# Replacements in a minibinder against HypA

The surface covered by this 75-residue minibinder lies toward the C-terminal end of hydrogenase expression protein HypA from Bacteroidota. It consists of a methionine-rich helix, a loop with exposed backbone, and a further helix that mixes nonpolar side chains with lysines.

Target sequence: MDIKQFLFSLPDKVAPEAVEGLSTLFHFDIADAGLFTVKLDNGKFDVSEGLTGEATCKVTSSAEVLEKLLSKELNPMMAMMTGKLKISNVGEMLKYAKMFGLM

Starting binder sequence: DEDEIELFEEALEEIFEGNYEEAKDIVEKIDEEELVERFKENIKDYPKEEREELIKYFRKVFRQIKEYIEEELAQ

Backbone model:
Amino acid sequence: MDIKQFLFSLPDKVAPEAVEGLSTLFHFDIADAGLFTVKLDNGKFDVSEGLTGEATCKVTSSAEVLEKLLSKELNPMMAMMTGKLKISNVGEMLKYAKMFGLM
Amino acid sequence: DEDEIELFEEALEEIFEGNYEEAKDIVEKIDEEELVERFKENIKDYPKEEREELIKYFRKVFRQIKEYIEEELAQ
């Protein structure tokens, strides 16, 4: 699975009404895949390379770990319990976990 | 019967399903220090400095989860 392709496909997979009124900014620091920013701002859904803006939540993992999480081969709780997945703001992640395909 | 890791996993599953009262009941059974000791066992092969930062991070995660449950119940 290509992590960049997955993240950049998210605006096409999420219904506009599902993100209306939402405001958040996620940084993804994914070893071996790159740095990404996912921004939701009042119905506008942007994904870009690099870490831009001020993140509400930062997600750190390796490409292999994230691929396994997305394919449901790895339990997110176990990834967190073994230090392989770091999430700086779990409450924010829980609000958006289904959208990211992580729960 | 269940260890702290299993309780933690069950609480997260209840949160995912929207069962916030059940998640709260489970989290209240969890002893933070026992949970952290289990986390330390899982990361024992990490370098010492990295382990110290991971432990600080994990305590924050546990506290954030408790805060999230309370926020949902207050709505």

Binder helices 1 and 3 and the following loop lie against the target's Met77, Met81 and Thr82, with helix 1 also reaching Leu94 and Met103. Binder helix 4 follows the target's loop from Lys86 to Asn89 and continues to Leu94. All structures and outcomes here are computed, not measured, and real binding may differ.

## 1. Candidate I5V + I43F

I5V + I43F ranks lower than the starting design. Before the change, binder Ile5 in helix 1 rests on the target's Met81, and Ile43 in helix 3 on its Thr82. Valine shortens one side chain while phenylalanine enlarges the other. The candidate has no reliable predicted pose, so contacts cannot show which is responsible.

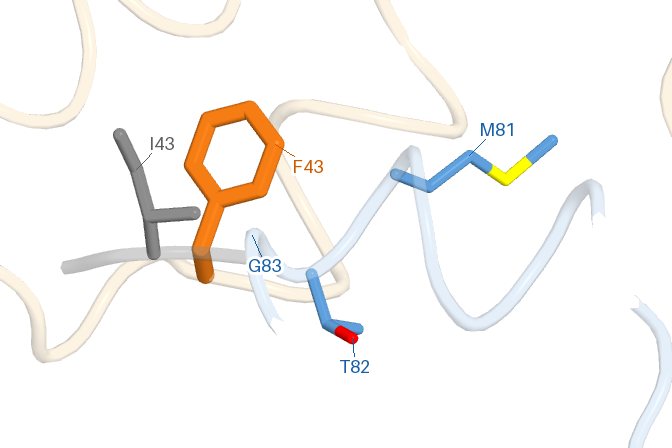
I43F near target Met81, Thr82 and Gly83, with the old side chain gray, the new one orange and target residues blue. Each close-up shows one of several predicted models, with close polar atoms joined by dashes; the text counts only contacts that most of the models share.

## 2. Candidate L35F + L54Y + K60M

With L35F + L54Y + K60M, computed binding goes down. Each new side chain makes more contact: Phe35 settles on target Met81, Tyr54 adds Gly83 to Lys86, and Met60 lies against Ser88. However, binder Ile5 leaves Met81, and Asn42 loses both Thr82 and its hydrogen bond to the Met81 backbone. The new packing may come at the expense of the old. The starting design stays.

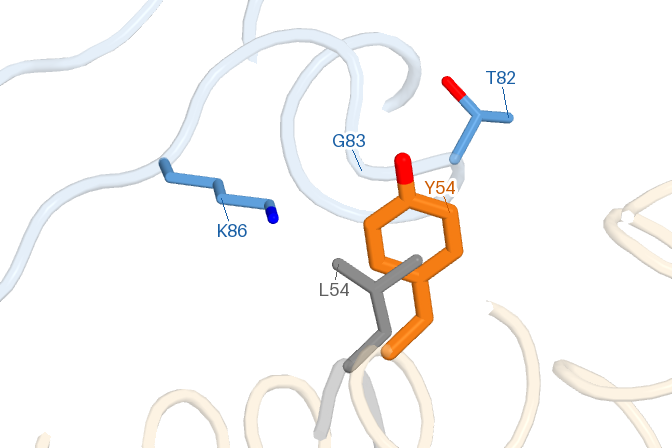
L54Y beside target Thr82, Gly83 and Lys86.

## 3. Candidate F16L

F16L is superior by the score. In binder helix 1, Phe16 lies against the target's Met103. Leucine keeps that contact, and a backbone hydrogen bond to target Lys98 appears. The smaller side chain plausibly lets the helix settle better while still offering methionine a nonpolar partner. This becomes the best design so far.

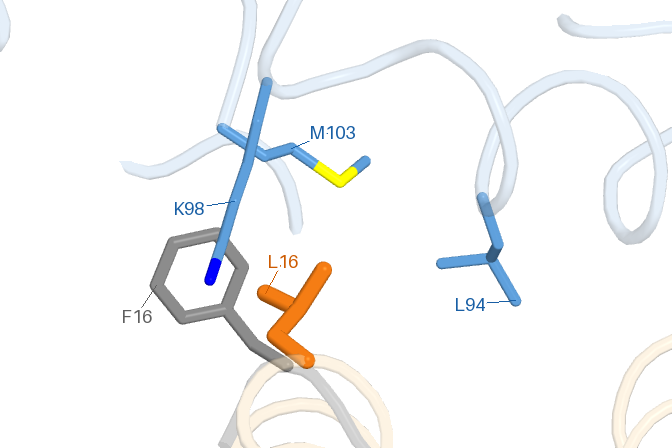
F16L with target Leu94, Lys98 and Met103.

## 4. Candidate N42E

N42E ranks below the best design so far and is dropped. Binder Asn42 in helix 3 hydrogen-bonds to the target's Met81 backbone and touches Thr82, whereas glutamate only grazes Met78. A carboxylate cannot donate a hydrogen bond as an amide can, which probably costs an anchor here. Binder Phe8, Ile43 and Leu54 also lose contacts, although Tyr57 gains a bond to the target's Leu85 backbone and Gln64 packs against Val90.

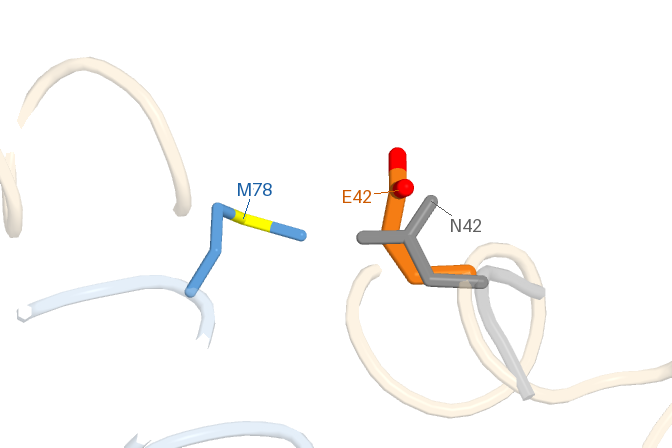
N42E near target Met78, with the old binder laid onto the new pose.

## 5. Candidate F8L + E9S

F8L + E9S leaves computed binding about level. In helix 1, Phe8 spans the target's Met77 and Met81, while leucine reaches only Met77. Serine, like Glu9, hydrogen-bonds to target Asn75 and touches Met77. Binder Leu12 picks up Met103, perhaps offsetting the lost contact. The pair is not adopted.

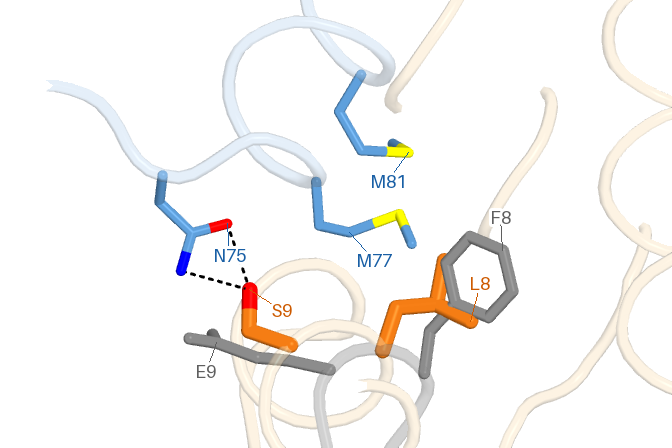
E9S and F8L facing target Asn75, Met77 and Met81.

## 6. Candidate F58I

F58I ranks about the same as the best design so far, which stays. At this helix 4 position, isoleucine meets the target's Met81 just as phenylalanine does, suggesting that the ring is dispensable. Elsewhere, binder Tyr57 gains a hydrogen bond to the target's Leu85 backbone, and Ile43 loses Thr82.

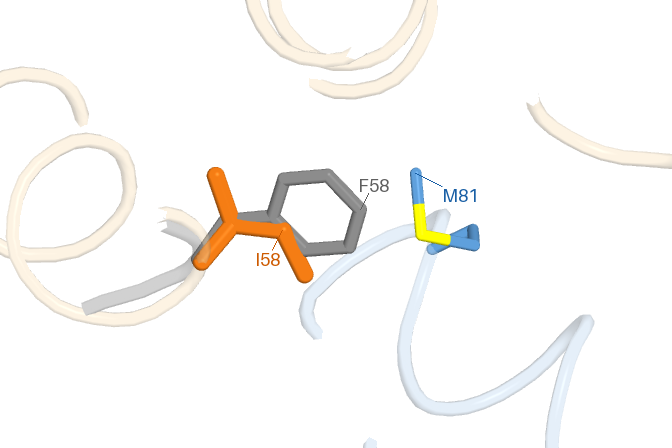
F58I against target Met81.

## 7. Candidate F58I + V61A + Y68F

Computed binding goes up with F58I + V61A + Y68F, and all three helix 4 replacements are carried forward. Ile58 holds target Met81, while Ala61 only brushes Met80 and Val90, which valine covered. Phe68 keeps tyrosine's contacts with Gly91, Leu94 and Lys95, so the hydroxyl seems unnecessary. Binder Leu12 gains Met103 and Leu16 gains packing on Lys98, while Ile43 loses Thr82. F58I alone was neutral, pointing to the other replacements or their combination.

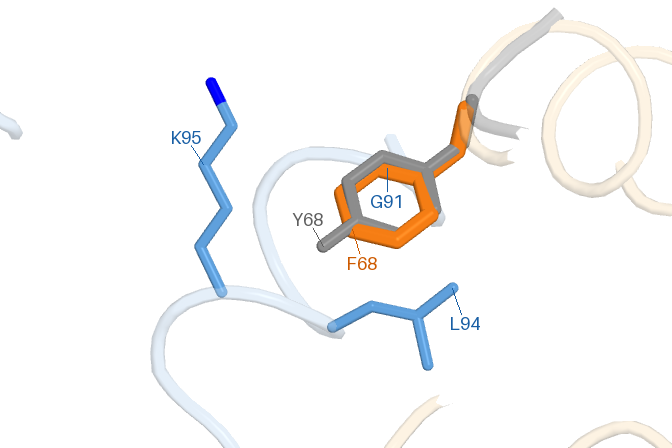
Y68F over target Gly91, Leu94 and Lys95.

## 8. Candidate E9S

E9S on its own ranks higher and is kept. In the best design so far, binder Glu9 touches the target's Asn75 and Met77 without a hydrogen bond. Serine gives up Met77 but bonds to Asn75, so a short hydroxyl side chain may fit this edge better. In candidate 5, where the pair was neutral, glutamate already made that bond.

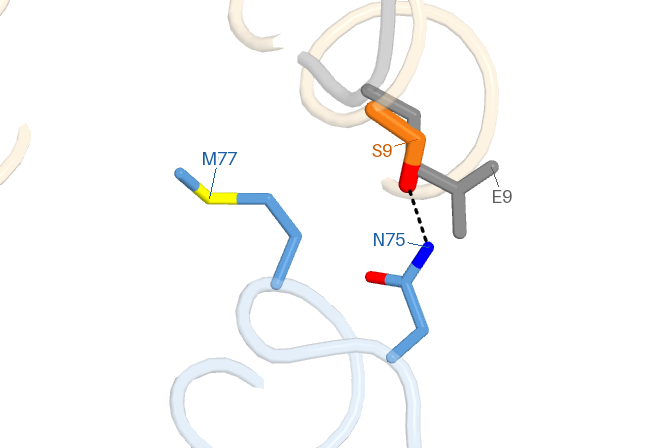
E9S beside target Asn75 and Met77.

## 9. Candidate F8Y + I15E + Y46I

F8Y + I15E + Y46I is far inferior by the score and is set aside. No dependable pose emerges, so only the old contacts offer clues. The replacements add a hydroxyl near target Met77 and put a charge where Ile15 met Leu94. They also remove Tyr46, a binder loop residue that hydrogen-bonds to the target backbone at Thr82 and Gly83. Any of these could be costly.

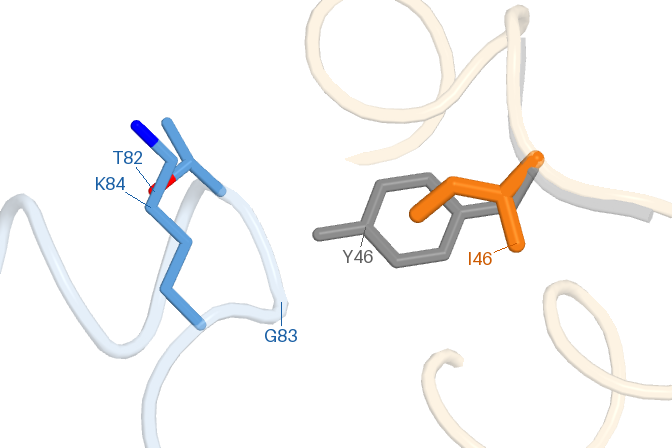
Y46I near target Thr82, Gly83 and Lys84, with the variant laid onto the earlier design's pose.

## 10. Candidate R38Y + Y46L

Under R38Y + Y46L, computed binding falls sharply, and neither is retained. Tyr38 in helix 3 touches target Met81, as arginine did. Leu46 has no lasting target contact and lacks the hydroxyl to replace tyrosine's bonds to Thr82 and Gly83. Binder Asn42 and Gln64 also lose their bonds to the Met81 and Ser88 backbones. Both candidates that remove Tyr46 fare very poorly, suggesting an anchor, although neither isolates it.

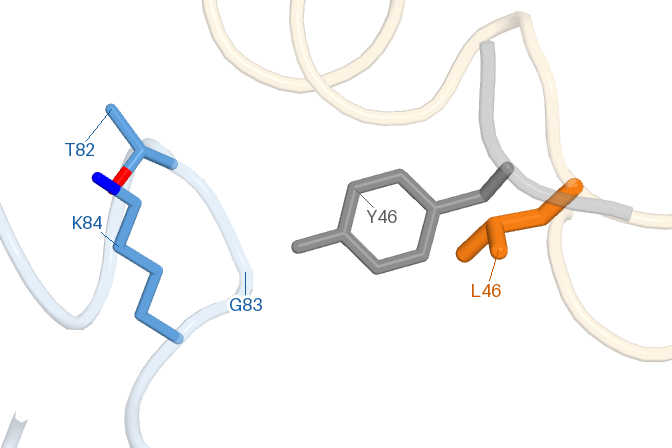
Y46L beside target Thr82, Gly83 and Lys84.

## 11. Candidate Y57F + Q64W + F68L

Y57F + Q64W + F68L ranks far lower and is discarded, with no trustworthy pose to inspect. Beforehand, binder Tyr57 lies on target Lys86 and Ile87, Gln64 bonds to the Ser88 and Val90 backbones, and Phe68 covers Gly91, Leu94 and Lys95. Trading the amide for a bulky indole may disrupt that backbone pairing, but the lost hydroxyl and lost ring could matter too.

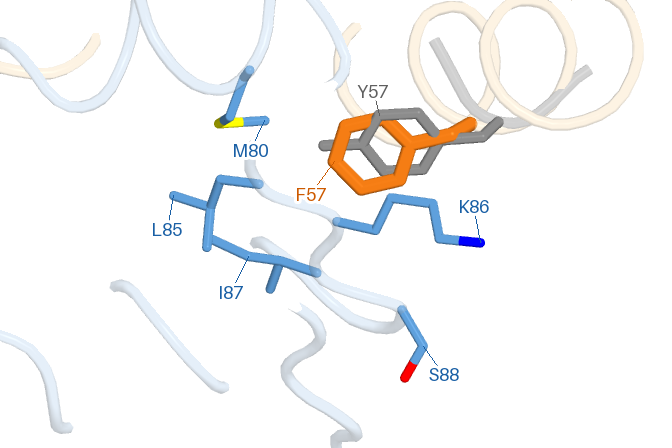
Y57F near target Met80 and Leu85 to Ser88, with the variant laid onto the earlier design's pose.

## 12. Candidate E13D + F39V + A61V

E13D + F39V + A61V is superior by the score and becomes the best design so far. Binder position 13 makes no steady target contact with either side chain. Val39 keeps target Met81 but gives up Gly83, and the restored Val61 packs against Val90. Binder Leu54 now reaches Thr82 and Gly83, possibly using room vacated by the ring, and Ser9 gains Met77. The rise comes despite Leu16 losing Lys98 and Leu35 losing Met81, and no single replacement can be credited.

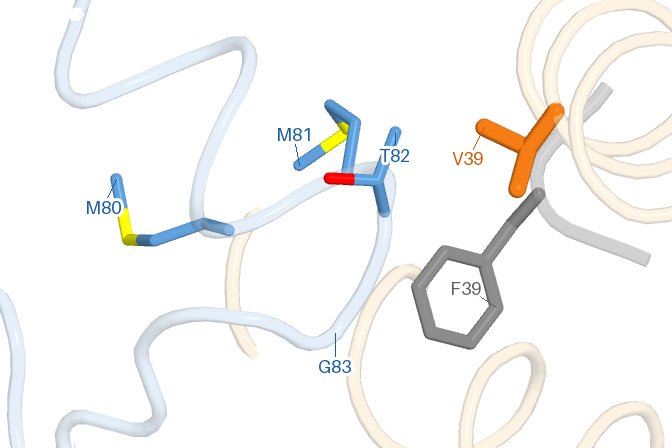
F39V with target Met80, Met81, Thr82 and Gly83.

## 13. Candidate I5Y + L16F + L35I

I5Y + L16F + L35I sends computed binding steeply down and is not kept. Tyr5 retains target Met78 and Met81 and adds a backbone hydrogen bond to Asn75. Phe16 extends from Met103 to Leu94 and Ala97, and Ile35 reaches Met81. Despite further gains on Met80 and Met77, binder Phe8 loses Met81, while Ser9 and Leu12 lose Met77. Two added rings may displace helix 1, consistent with the earlier preference for Leu16.

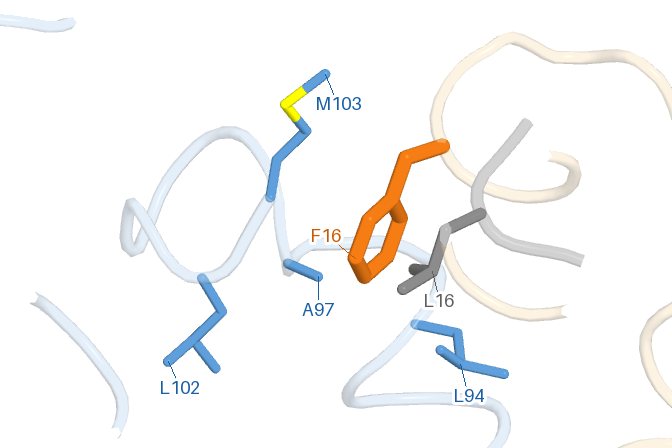
L16F among target Leu94, Ala97, Leu102 and Met103.

## 14. Candidate L16V + V39I + L54V

L16V + V39I + L54V ranks much lower, leaving the best design so far unchanged. Val16 touches target Lys98 as well as Met103, and Ile39 stays on Met81. Val54 shifts from Thr82 and Gly83 to Met81, which binder Phe8 loses. New contacts form elsewhere with Met80 and Thr82, so the contacts hardly explain a drop this large. These β-branched residues favor helices less than leucine does, which may contribute at positions 16 and 54.

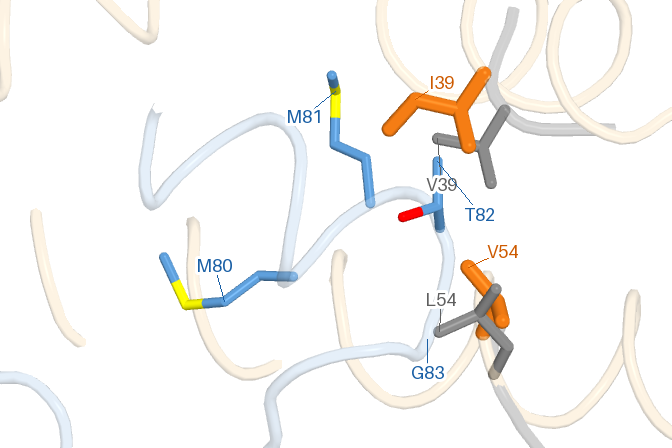
L54V and V39I around target Met80, Met81, Thr82 and Gly83.

## 15. Candidate F8L + N42E

With F8L + N42E, computed binding goes up, and both are carried forward. Leu8 preserves phenylalanine's contacts with target Met77 and Met81, while Glu42 just skims Met78 and Thr82. Unlike in candidate 4, Asn42 has no steady contact to lose, which may explain why glutamate is now tolerated. Binder Tyr57 gains a bond to the target's Leu85 backbone and Val61 gains Met81, while Ile65 leaves Val90. The two replacements cannot be separated.

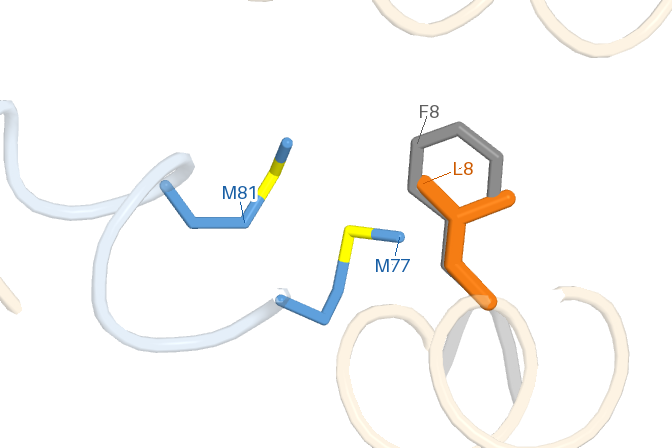
F8L against target Met77 and Met81.

## 16. Candidate I58W

I58W is inferior by the score. Binder Ile58 touches only target Met81, whereas tryptophan spans Met77, Met80 and Met81 and bonds to the Met80 backbone. Binder Ile5, Arg38 and Glu42 gain contacts too, but Leu8 loses Met81, Ser9 loses Met77 and Leu54 loses Thr82. Since phenylalanine and isoleucine performed alike here, the larger indole probably exceeds the available room.

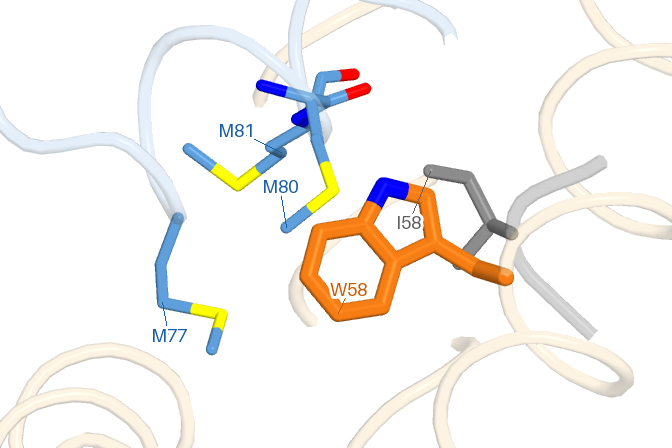
I58W with target Met77, Met80 and Met81.

## What this target wants from a binder

The best design overall is candidate 15, which ranks far above the start and has a confidently predicted interface. It carries F8L + E9S + E13D + F16L + F39V + N42E + F58I + Y68F.

Final binder sequence: DEDEIELLSEALDEILEGNYEEAKDIVEKIDEEELVERVKEEIKDYPKEEREELIKYIRKVFRQIKEFIEEELAQ

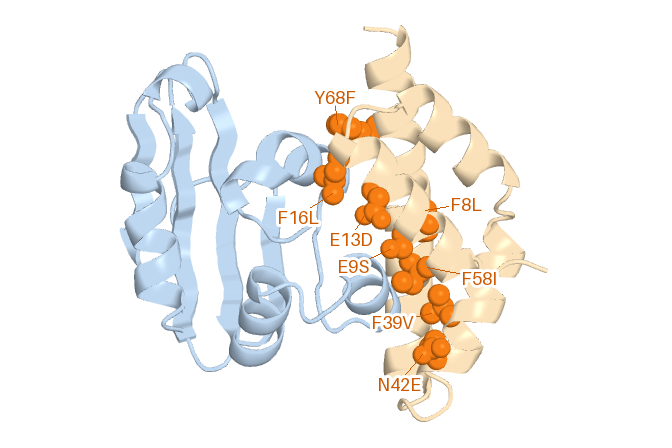
The final complex, with the target pale blue, the binder pale orange and side chains that differ from the start as orange spheres.

The predictions favor moderately sized nonpolar side chains around the target's methionines. Binder Ile5, Leu8, Val39, Ile58 and Val61 surround Met81, with Leu8 and Leu12 on Met77 and Leu16 on Met103. Ile15 and Phe68 cover target Leu94, and Leu54 rests on Thr82 and Gly83.

They also favor polar groups that reach the target backbone: binder Tyr46 to Thr82, Tyr57 to Leu85 and Ile87, Lys60 to Ser88, and Gln64 to Ser88 and Val90. A small hydroxyl at position 9 suits target Asn75.

The computed results argue against tryptophan at 58, phenylalanine at 16, and losing an active hydrogen bond at 42. Less certainly, because the replacements came in groups, they argue against removing Tyr46, Tyr57 or Gln64, or putting a charge at 15. Extra contact from a bulkier side chain is a poor guide to predicted binding when neighboring residues lose theirs.